# Designing a minibinder for a DUF2577 domain-containing protein

The target is a DUF2577 domain-containing protein from Bacillota.

Target sequence: MADPYKTLAVSIRDQIAGYTQTALSGLTTELGTITTTGLKLDHFKHEIQDYLVADFPVTLHLPEFHLLGTTTSPIDVEGNPAGASSTSQRMRFDFEAKELEGARADLAAGLLLGDRVVVLNLNGGNDVIVMCKVVSKDG

Starting binder sequence: SNYEAQVEKRAKMSNSDKIEILSALYDLARSHMSPEQLKDFDKNVTPLFEQFKKLARESEGDEDKAEDIAELFILMETLLLNRLMEAIRANQ

Modelled complex:
Amino acid sequence: MADPYKTLAVSIRDQIAGYTQTALSGLTTELGTITTTGLKLDHFKHEIQDYLVADFPVTLHLPEFHLLGTTTSPIDVEGNPAGASSTSQRMRFDFEAKELEGARADLAAGLLLGDRVVVLNLNGGNDVIVMCKVVSKDG
Amino acid sequence: SNYEAQVEKRAKMSNSDKIEILSALYDLARSHMSPEQLKDFDKNVTPLFEQFKKLARESEGDEDKAEDIAELFILMETLLLNRLMEAIRANQ
Repeated sequence: MADPYKTLAVSIRDQIAGYTQTALSGLTTELGTITTTGLKLDHFKHEIQDYLVADFPVTLHLPEFHLLGTTTSPIDVEGNPAGASSTSQRMRFDFEAKELEGARADLAAGLLLGDRVVVLNLNGGNDVIVMCKVVSKDG
Repeated sequence: SNYEAQVEKRAKMSNSDKIEILSALYDLARSHMSPEQLKDFDKNVTPLFEQFKKLARESEGDEDKAEDIAELFILMETLLLNRLMEAIRANQ
């Protein structure tokens, strides 16, 4: 293993094998910042106002879990109020594992001024897609 | 060539920024994967990304390594995007 850079490059290429480069040709990723008026890419002169935001379908896999809490507002089977409010003793609510199909991650609603984002730039058009937020972690 | 131009462009990006982009893509790709896909991904891809981060951190500011890291970044970006797209297609 004489050159770790070339060794890693070979290993990555082996993992790419079989996927067509044509499907990803012209795609690049870069960083940007959400501003009051649009999206400012680190290496592009102008703000972009008509950018797209990715909207990913997801299946949420909720494991078995419990919550600690109280009850205060009794409801009927239709979700309407059904009696006087009172606060219960603290209790444990146990929930079985559940799979929620068709859930969606609404990234657009969560973008705030100053958020740092990863942006996908499509070479075949002037389309710029915000893919996700970037968060810093210590350690 | 167009590849060489992309390498030169990426060589000007800091290695910290490269790690941030790839870490976000890594997390995004994993979020779309089934348990079976994660098993393969963690066996075959995760070690490569960890090695990229190690080399990128060790060579921050080293102009002699900038093209090497830029090439690795393009490769890792391609791999993570391919795996993300594969995971999305398989789960639709």

All structures and binding outcomes here are computed predictions, not experimental measurements.

## The target's strands and neighboring loops

The first variant makes Leu25→Phe and Leu28→Phe in binder helix 2. Leu25 grazes target Thr29 and Val118, while Leu28 rests against target Phe56 and Met131. Predicted binding deteriorates, so the starting design remains the incumbent, the best so far. No reliable bound arrangement emerges, perhaps because the rings need more room than the leucines.

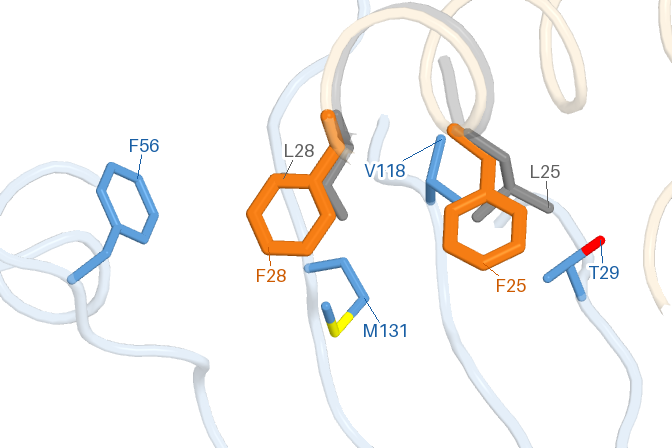
Leu25→Phe and Leu28→Phe, with old side chains gray, new ones orange, and target Thr29, Phe56, Val118 and Met131 blue. These views use one predicted model apiece and draw its polar contacts as dashes; the description keeps to bonds found in a majority of the models.

The next variant combines His32→Pro, Pro35→Ser and Gln51→Phe. His32, in a binder loop, touches target Phe56; in helix 3, Pro35 has no stable partner and Gln51 touches target Leu8. The predictions favor complex formation, and this variant becomes the incumbent. The backbones of binder residues 31 to 33 now hydrogen-bond to target Thr59 and His61, Ser35 bonds to target Glu99, and Phe51 covers target Pro4 and Leu8. Proline may hold the loop in a shape suited to backbone pairing, although its contribution is not isolated.

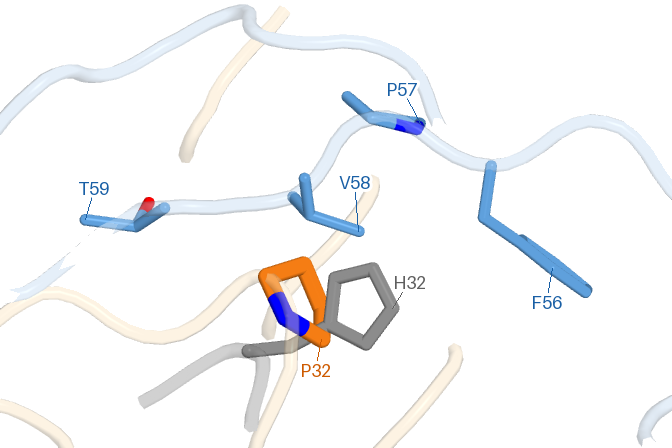
His32→Pro beside target Phe56, Pro57, Val58 and Thr59.

## The target's N-terminal helix and the binder loop

Lys9→Arg, Glu20→Ala and Lys65→Arg alter binder helices 1, 2 and 4. Lys9 makes no lasting contact, Glu20 meets target Val134, and Lys65 lies against target Tyr5. The computed verdict is improvement, and all three are kept. Arg9 and Ala20 only brush the target, while Arg65 retains the tyrosine contact and adds a salt bridge to target Asp3. Either that charge pair or the removal of an acid beside a hydrophobic valine could help.

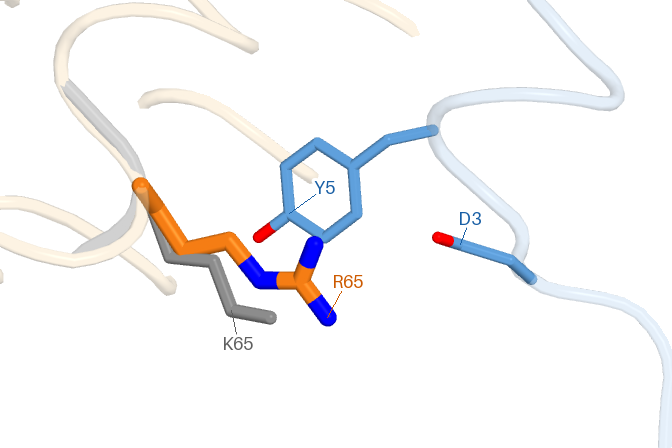
Lys65→Arg with target Asp3 and Tyr5.

Lys53→His and Leu55→Val both fall in binder helix 3, where Lys53 has no regular partner and Leu55 touches target Pro4, Tyr5 and Leu8. Modelled binding is essentially untouched, and the incumbent stays. His53 is also unengaged, and the shorter Val55 reaches only target Tyr5. A new contact between binder Leu48 and target Gln15 may offset the loss.

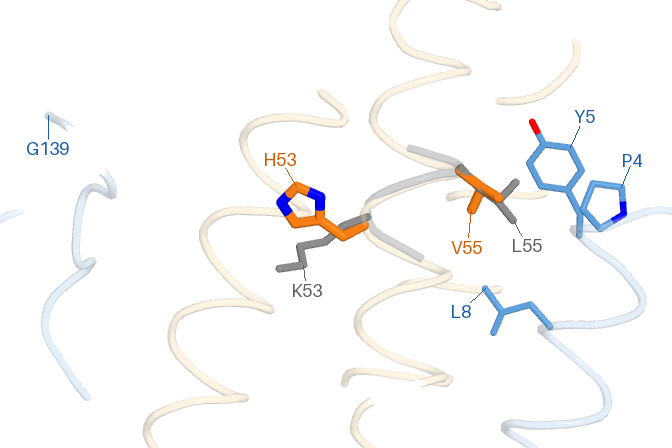
Leu55→Val and Lys53→His with target Pro4, Tyr5, Leu8 and Gly139.

Pro32→His, Ser35→Pro and Arg65→Lys restore three starting residues. Pro32 currently engages target Pro57 and Thr59, Ser35 target Glu99, and Arg65 target Asp3 and Tyr5. Relative to the incumbent, predicted binding deteriorates, and the reversions are dropped. The salt bridge disappears, as do the hydrogen bonds to target Thr59, His61 and Glu99. This supports a role for the loop network without separating it from position 65.

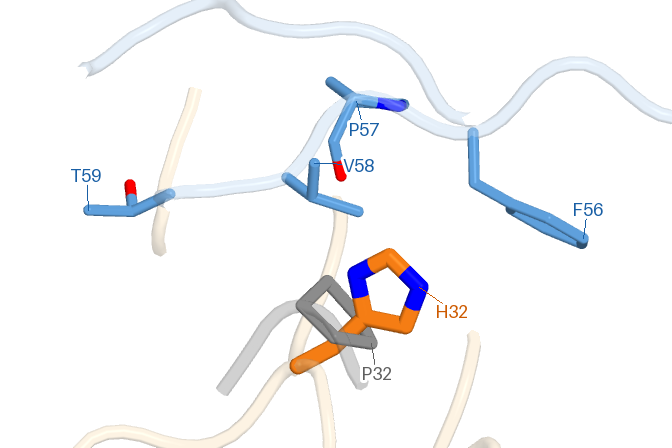
Pro32→His beside target Phe56, Pro57, Val58 and Thr59.

## Binder helix 4 and the helices around it

Leu28→Glu, Phe52→Tyr and Glu77→Pro come next. Leu28 sits on target Phe56, Met131 and Cys132, Phe52 grazes target Leu8, and Glu77 hydrogen-bonds to target Thr29. In the model, this set seems to strongly disfavor complex formation, and it is discarded. The binder cannot be placed with confidence. Plausible causes are a charge on a hydrophobic patch and a proline that disrupts helix 4 while removing its bonds to that threonine.

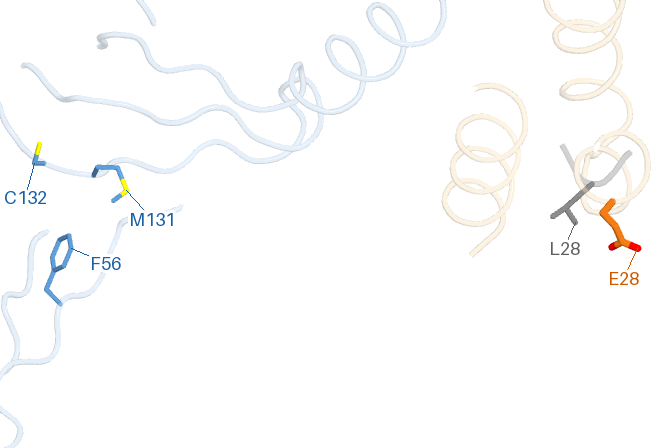
Leu28→Glu with target Phe56, Met131 and Cys132.

Leu72→Val, Leu79→Met and Ile88→Leu exchange hydrophobic residues along helix 4. Leu72 contacts target Tyr5, Leu8 and Ala9; Leu79, target Ile12, Gln15 and Ile16; and Ile88, target Phe56. The predicted verdict is impairment, so the incumbent stands. Met79 keeps the same partners and Leu88 adds target Pro57, but Val72 retains only target Leu8, and binder Asn82 loses target Leu24. Valine's shorter reach is a likely cause.

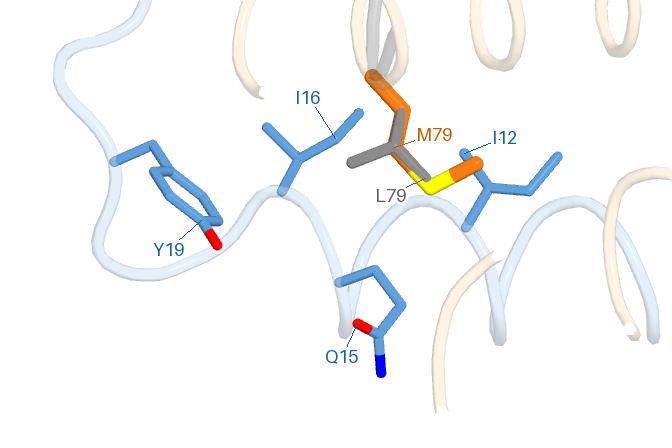
Leu79→Met among target Ile12, Gln15, Ile16 and Tyr19.

Arg10→Tyr accompanies Asn82→Gln. In helix 1, Arg10 hydrogen-bonds to the backbone of target Thr29; in helix 4, Asn82 touches target Tyr19 and Leu24. With these mutations, binding is expected to improve, and both are carried forward. Tyr10 preserves the backbone bond and leans on target Thr28. Gln82 hydrogen-bonds to target Thr20 and the backbone of target Gln15 and Ala17, suggesting that its extra methylene brings the amide within reach. Binder Arg9 also gains a salt bridge to target Glu30, although binder Glu77 and Arg83 lose some hydrogen bonding.

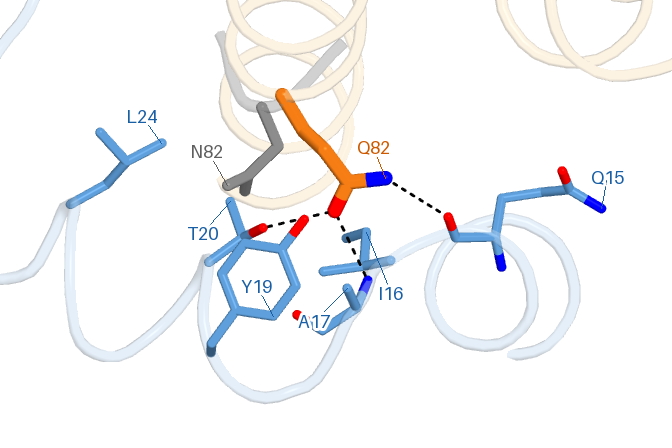
Asn82→Gln with target Gln15, Ile16, Ala17, Tyr19, Thr20 and Leu24.

Another variant carries Arg9→His, Ala20→Tyr and Leu75→Tyr. Arg9 engages target Thr28 and Glu30, Ala20 skims target Val134, and Leu75 lies on target Ala9, Ile12 and Arg13. Computed binding deteriorates, and the variant is set aside. His9 keeps its neighbors but loses the salt bridge, Tyr20 presses on target Val134, and Tyr75 keeps the leucine's partners. The missing charge pair may explain the decline, though added bulk could contribute.

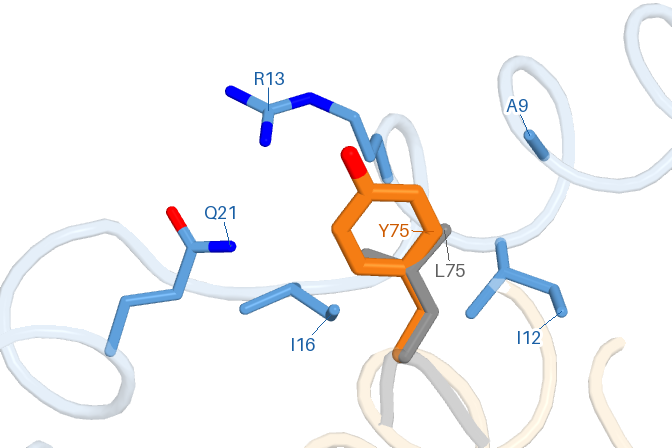
Leu75→Tyr near target Ala9, Ile12, Arg13 and Ile16.

## Binder helix 2 and the hydrophobic patches

Ala24→Lys, Tyr26→Asn and Met33→Phe change helix 2 and the following loop. Ala24 sits against target Val134, Tyr26 has no persistent target contact, and the Met33 backbone bonds to target His61. The prediction strongly disfavors complex formation, leaving the incumbent in place. There is no dependable bound structure to interpret, but a long, charged lysine may fit poorly where alanine meets valine.

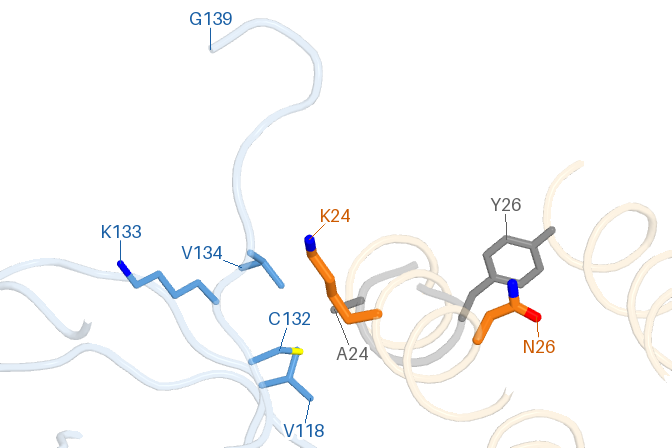
Ala24→Lys and Tyr26→Asn with target Val118, Cys132, Lys133 and Val134.

Ser31→Trp joins Ile69→Tyr and Glu77→Met. Ser31 touches target Val58 and pairs backbones with target Thr59, Ile69 meets target Tyr5, and Glu77 bonds to target Thr29. The computed verdict is severe impairment, and none is kept. Tyr69 gains a hydrogen bond to target Tyr5, but Trp31 and Met77 offer only packing where there were hydrogen bonds. Those losses, with reduced packing at binder Ile21, Leu55 and Asp68, probably outweigh the gain.

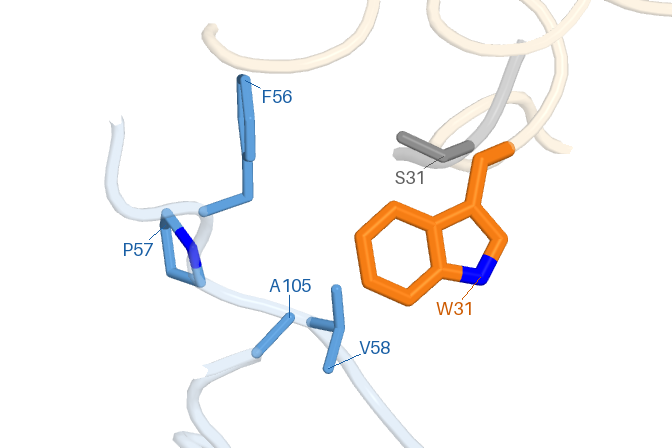
Ser31→Trp near target Phe56, Pro57, Val58 and Ala105.

Leu28→Tyr, Phe51→Tyr and Leu72→Ile span two patches. Leu28 contacts target Phe56, Met131 and Cys132; Phe51, target Pro4 and Leu8; and Leu72, target Tyr5, Leu8 and Ala9. By prediction, binding would be badly compromised, so the incumbent remains. Tyr28 and Ile72 keep their partners, while binder Tyr51 and Leu55 both lose target Pro4. Such modest contact changes do not explain so large a drop.

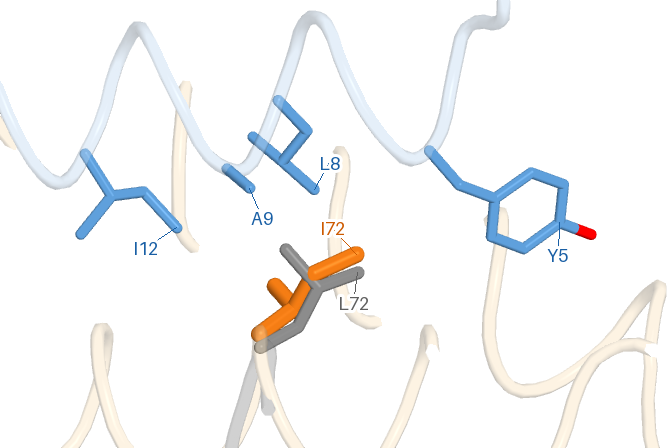
Leu72→Ile with target Tyr5, Leu8, Ala9 and Ile12.

## Along the length of binder helix 4

Glu67→Gly, Glu77→Asp and Asn91→Lys all lie in helix 4. Glu67 has no stable target partner, Glu77 bonds to target Thr29, and Asn91 just reaches target Thr59 and Glu101. Predicted binding improves, giving a new incumbent. Gly67 remains unengaged, and Asp77 both bonds to and rests on target Thr29. Lys91 lies along target Pro57, hydrogen-bonds to target Thr59 and forms a salt bridge with target Glu101. Its length and charge plausibly help, though the three mutations are not separated.

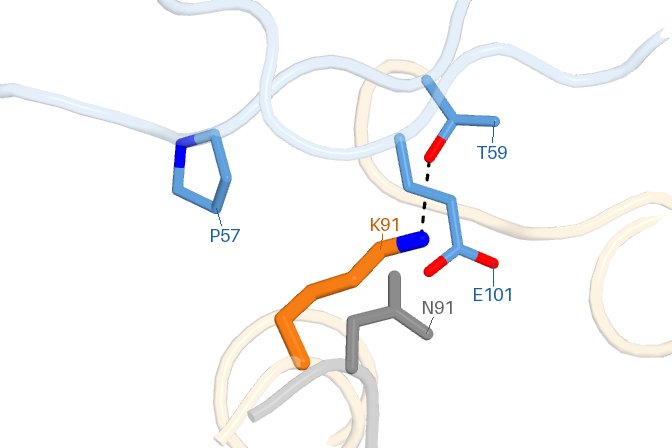
Asn91→Lys with target Pro57, Thr59 and Glu101.

Ala24→Trp and Leu72→Tyr replace the residues facing target Val134 and target Tyr5, Leu8 and Ala9, respectively. In the model, the pair seems to strongly disfavor complex formation and is not adopted. No trustworthy complex forms, possibly because one or both rings overfill a snug site.

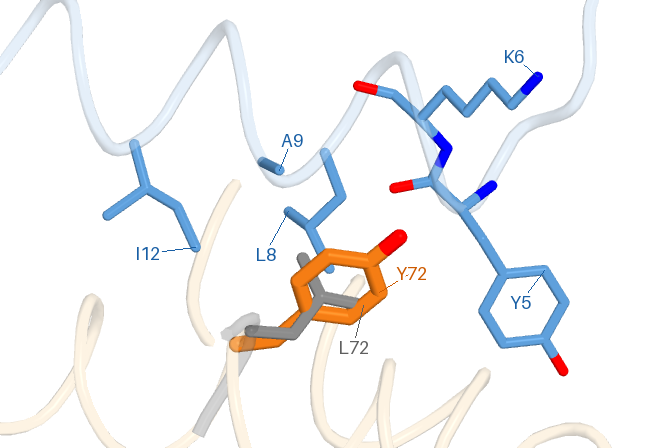
Leu72→Tyr with target Tyr5, Lys6, Leu8, Ala9 and Ile12.

Arg57→Gln in helix 3 is paired with Met76→Ile in helix 4. Arg57 brushes target Asp138 and Gly139, and Met76 touches target Ile12. The predicted verdict is little change, and the incumbent stays. Gln57 has no lasting contact, while Ile76 still meets target Ile12, suggesting that either hydrophobic side chain can serve there.

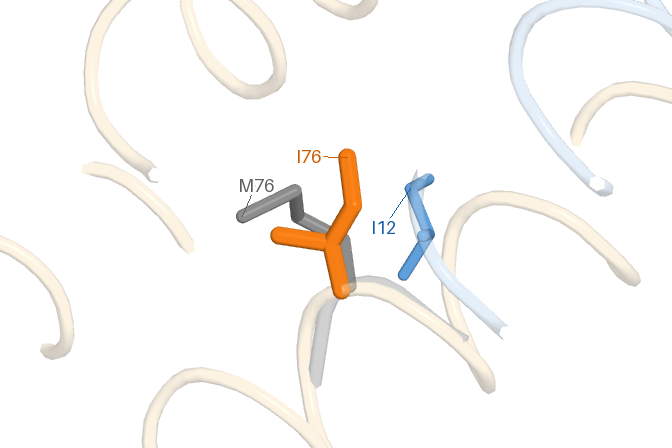
Met76→Ile beside target Ile12.

Ala20→Met, Arg65→Pro and Arg83→Tyr follow. Ala20 grazes target Val134, Arg65 engages target Asp3 and Tyr5, and Arg83 hydrogen-bonds to target Gln15. Binding is expected to be largely untouched, and the mutations are not retained. Pro65 loses the salt bridge and Tyr83 the hydrogen bond, while Met20 settles against target Leu31 and Val134. Either the new packing compensates or those polar contacts contribute little.

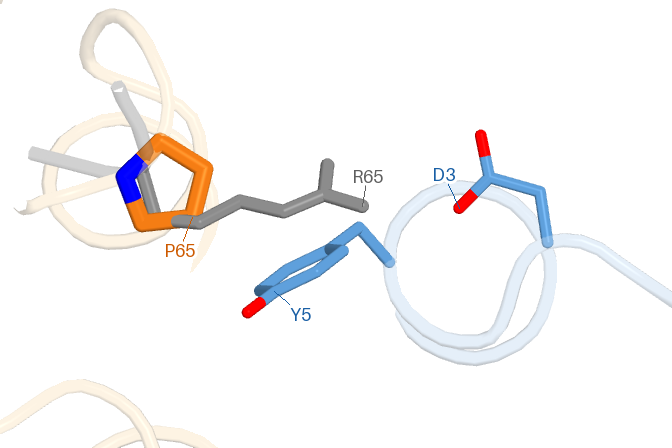
Arg65→Pro with target Asp3 and Tyr5.

## The whole interface

The best design is the incumbent established by Glu67→Gly, Glu77→Asp and Asn91→Lys. It also carries Lys9→Arg, Arg10→Tyr, Glu20→Ala, His32→Pro, Pro35→Ser, Gln51→Phe, Lys65→Arg and Asn82→Gln. Its predicted binding is far better than the starting design's, and its interface is modelled with confidence.

Final binder sequence: SNYEAQVERYAKMSNSDKIAILSALYDLARSPMSSEQLKDFDKNVTPLFEFFKKLARESEGDEDRAGDIAELFILMDTLLLQRLMEAIRAKQ

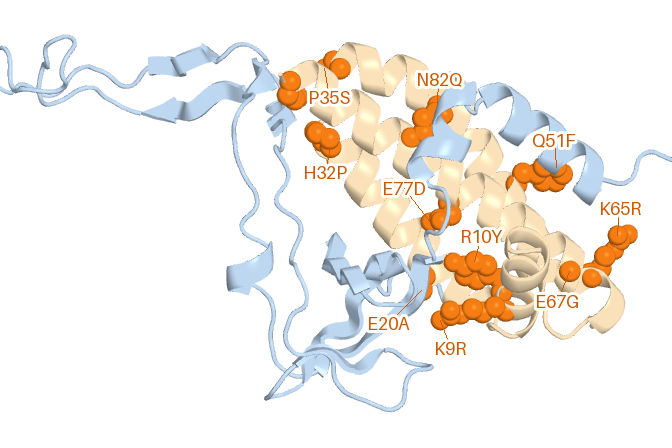
The final complex, with the target pale blue, the binder pale orange and side chains that differ from the start as orange spheres.

The predictions favor hydrophobic cover on two target surfaces. Binder Leu48, Phe51, Leu55, Ile69, Leu72, Leu75, Met76 and Leu79 line the target's N-terminal helix. Binder Ile21, Ala24, Leu25, Leu28 and Ile88 cover the region around target Phe56, Val118, Met131 and Val134.

Around these surfaces, they favor well-placed polar groups: a Pro32 loop whose backbone bonds to target Thr59 and His61, Ser35 for target Glu99, Tyr10 and Asp77 for target Thr29, Gln82 for target Thr20 and the nearby backbone, and positive charges at binder positions 9 and 91 for target Glu30 and Glu101. The Arg65 salt bridge appears replaceable.

The predictions disfavor variants with bulky or charged replacements for binder Ala24 or Leu28, substitutes for Leu72, or lost hydrogen bonds at the loop or position 77. Because every variant changes several residues, each of these positional preferences remains an inference.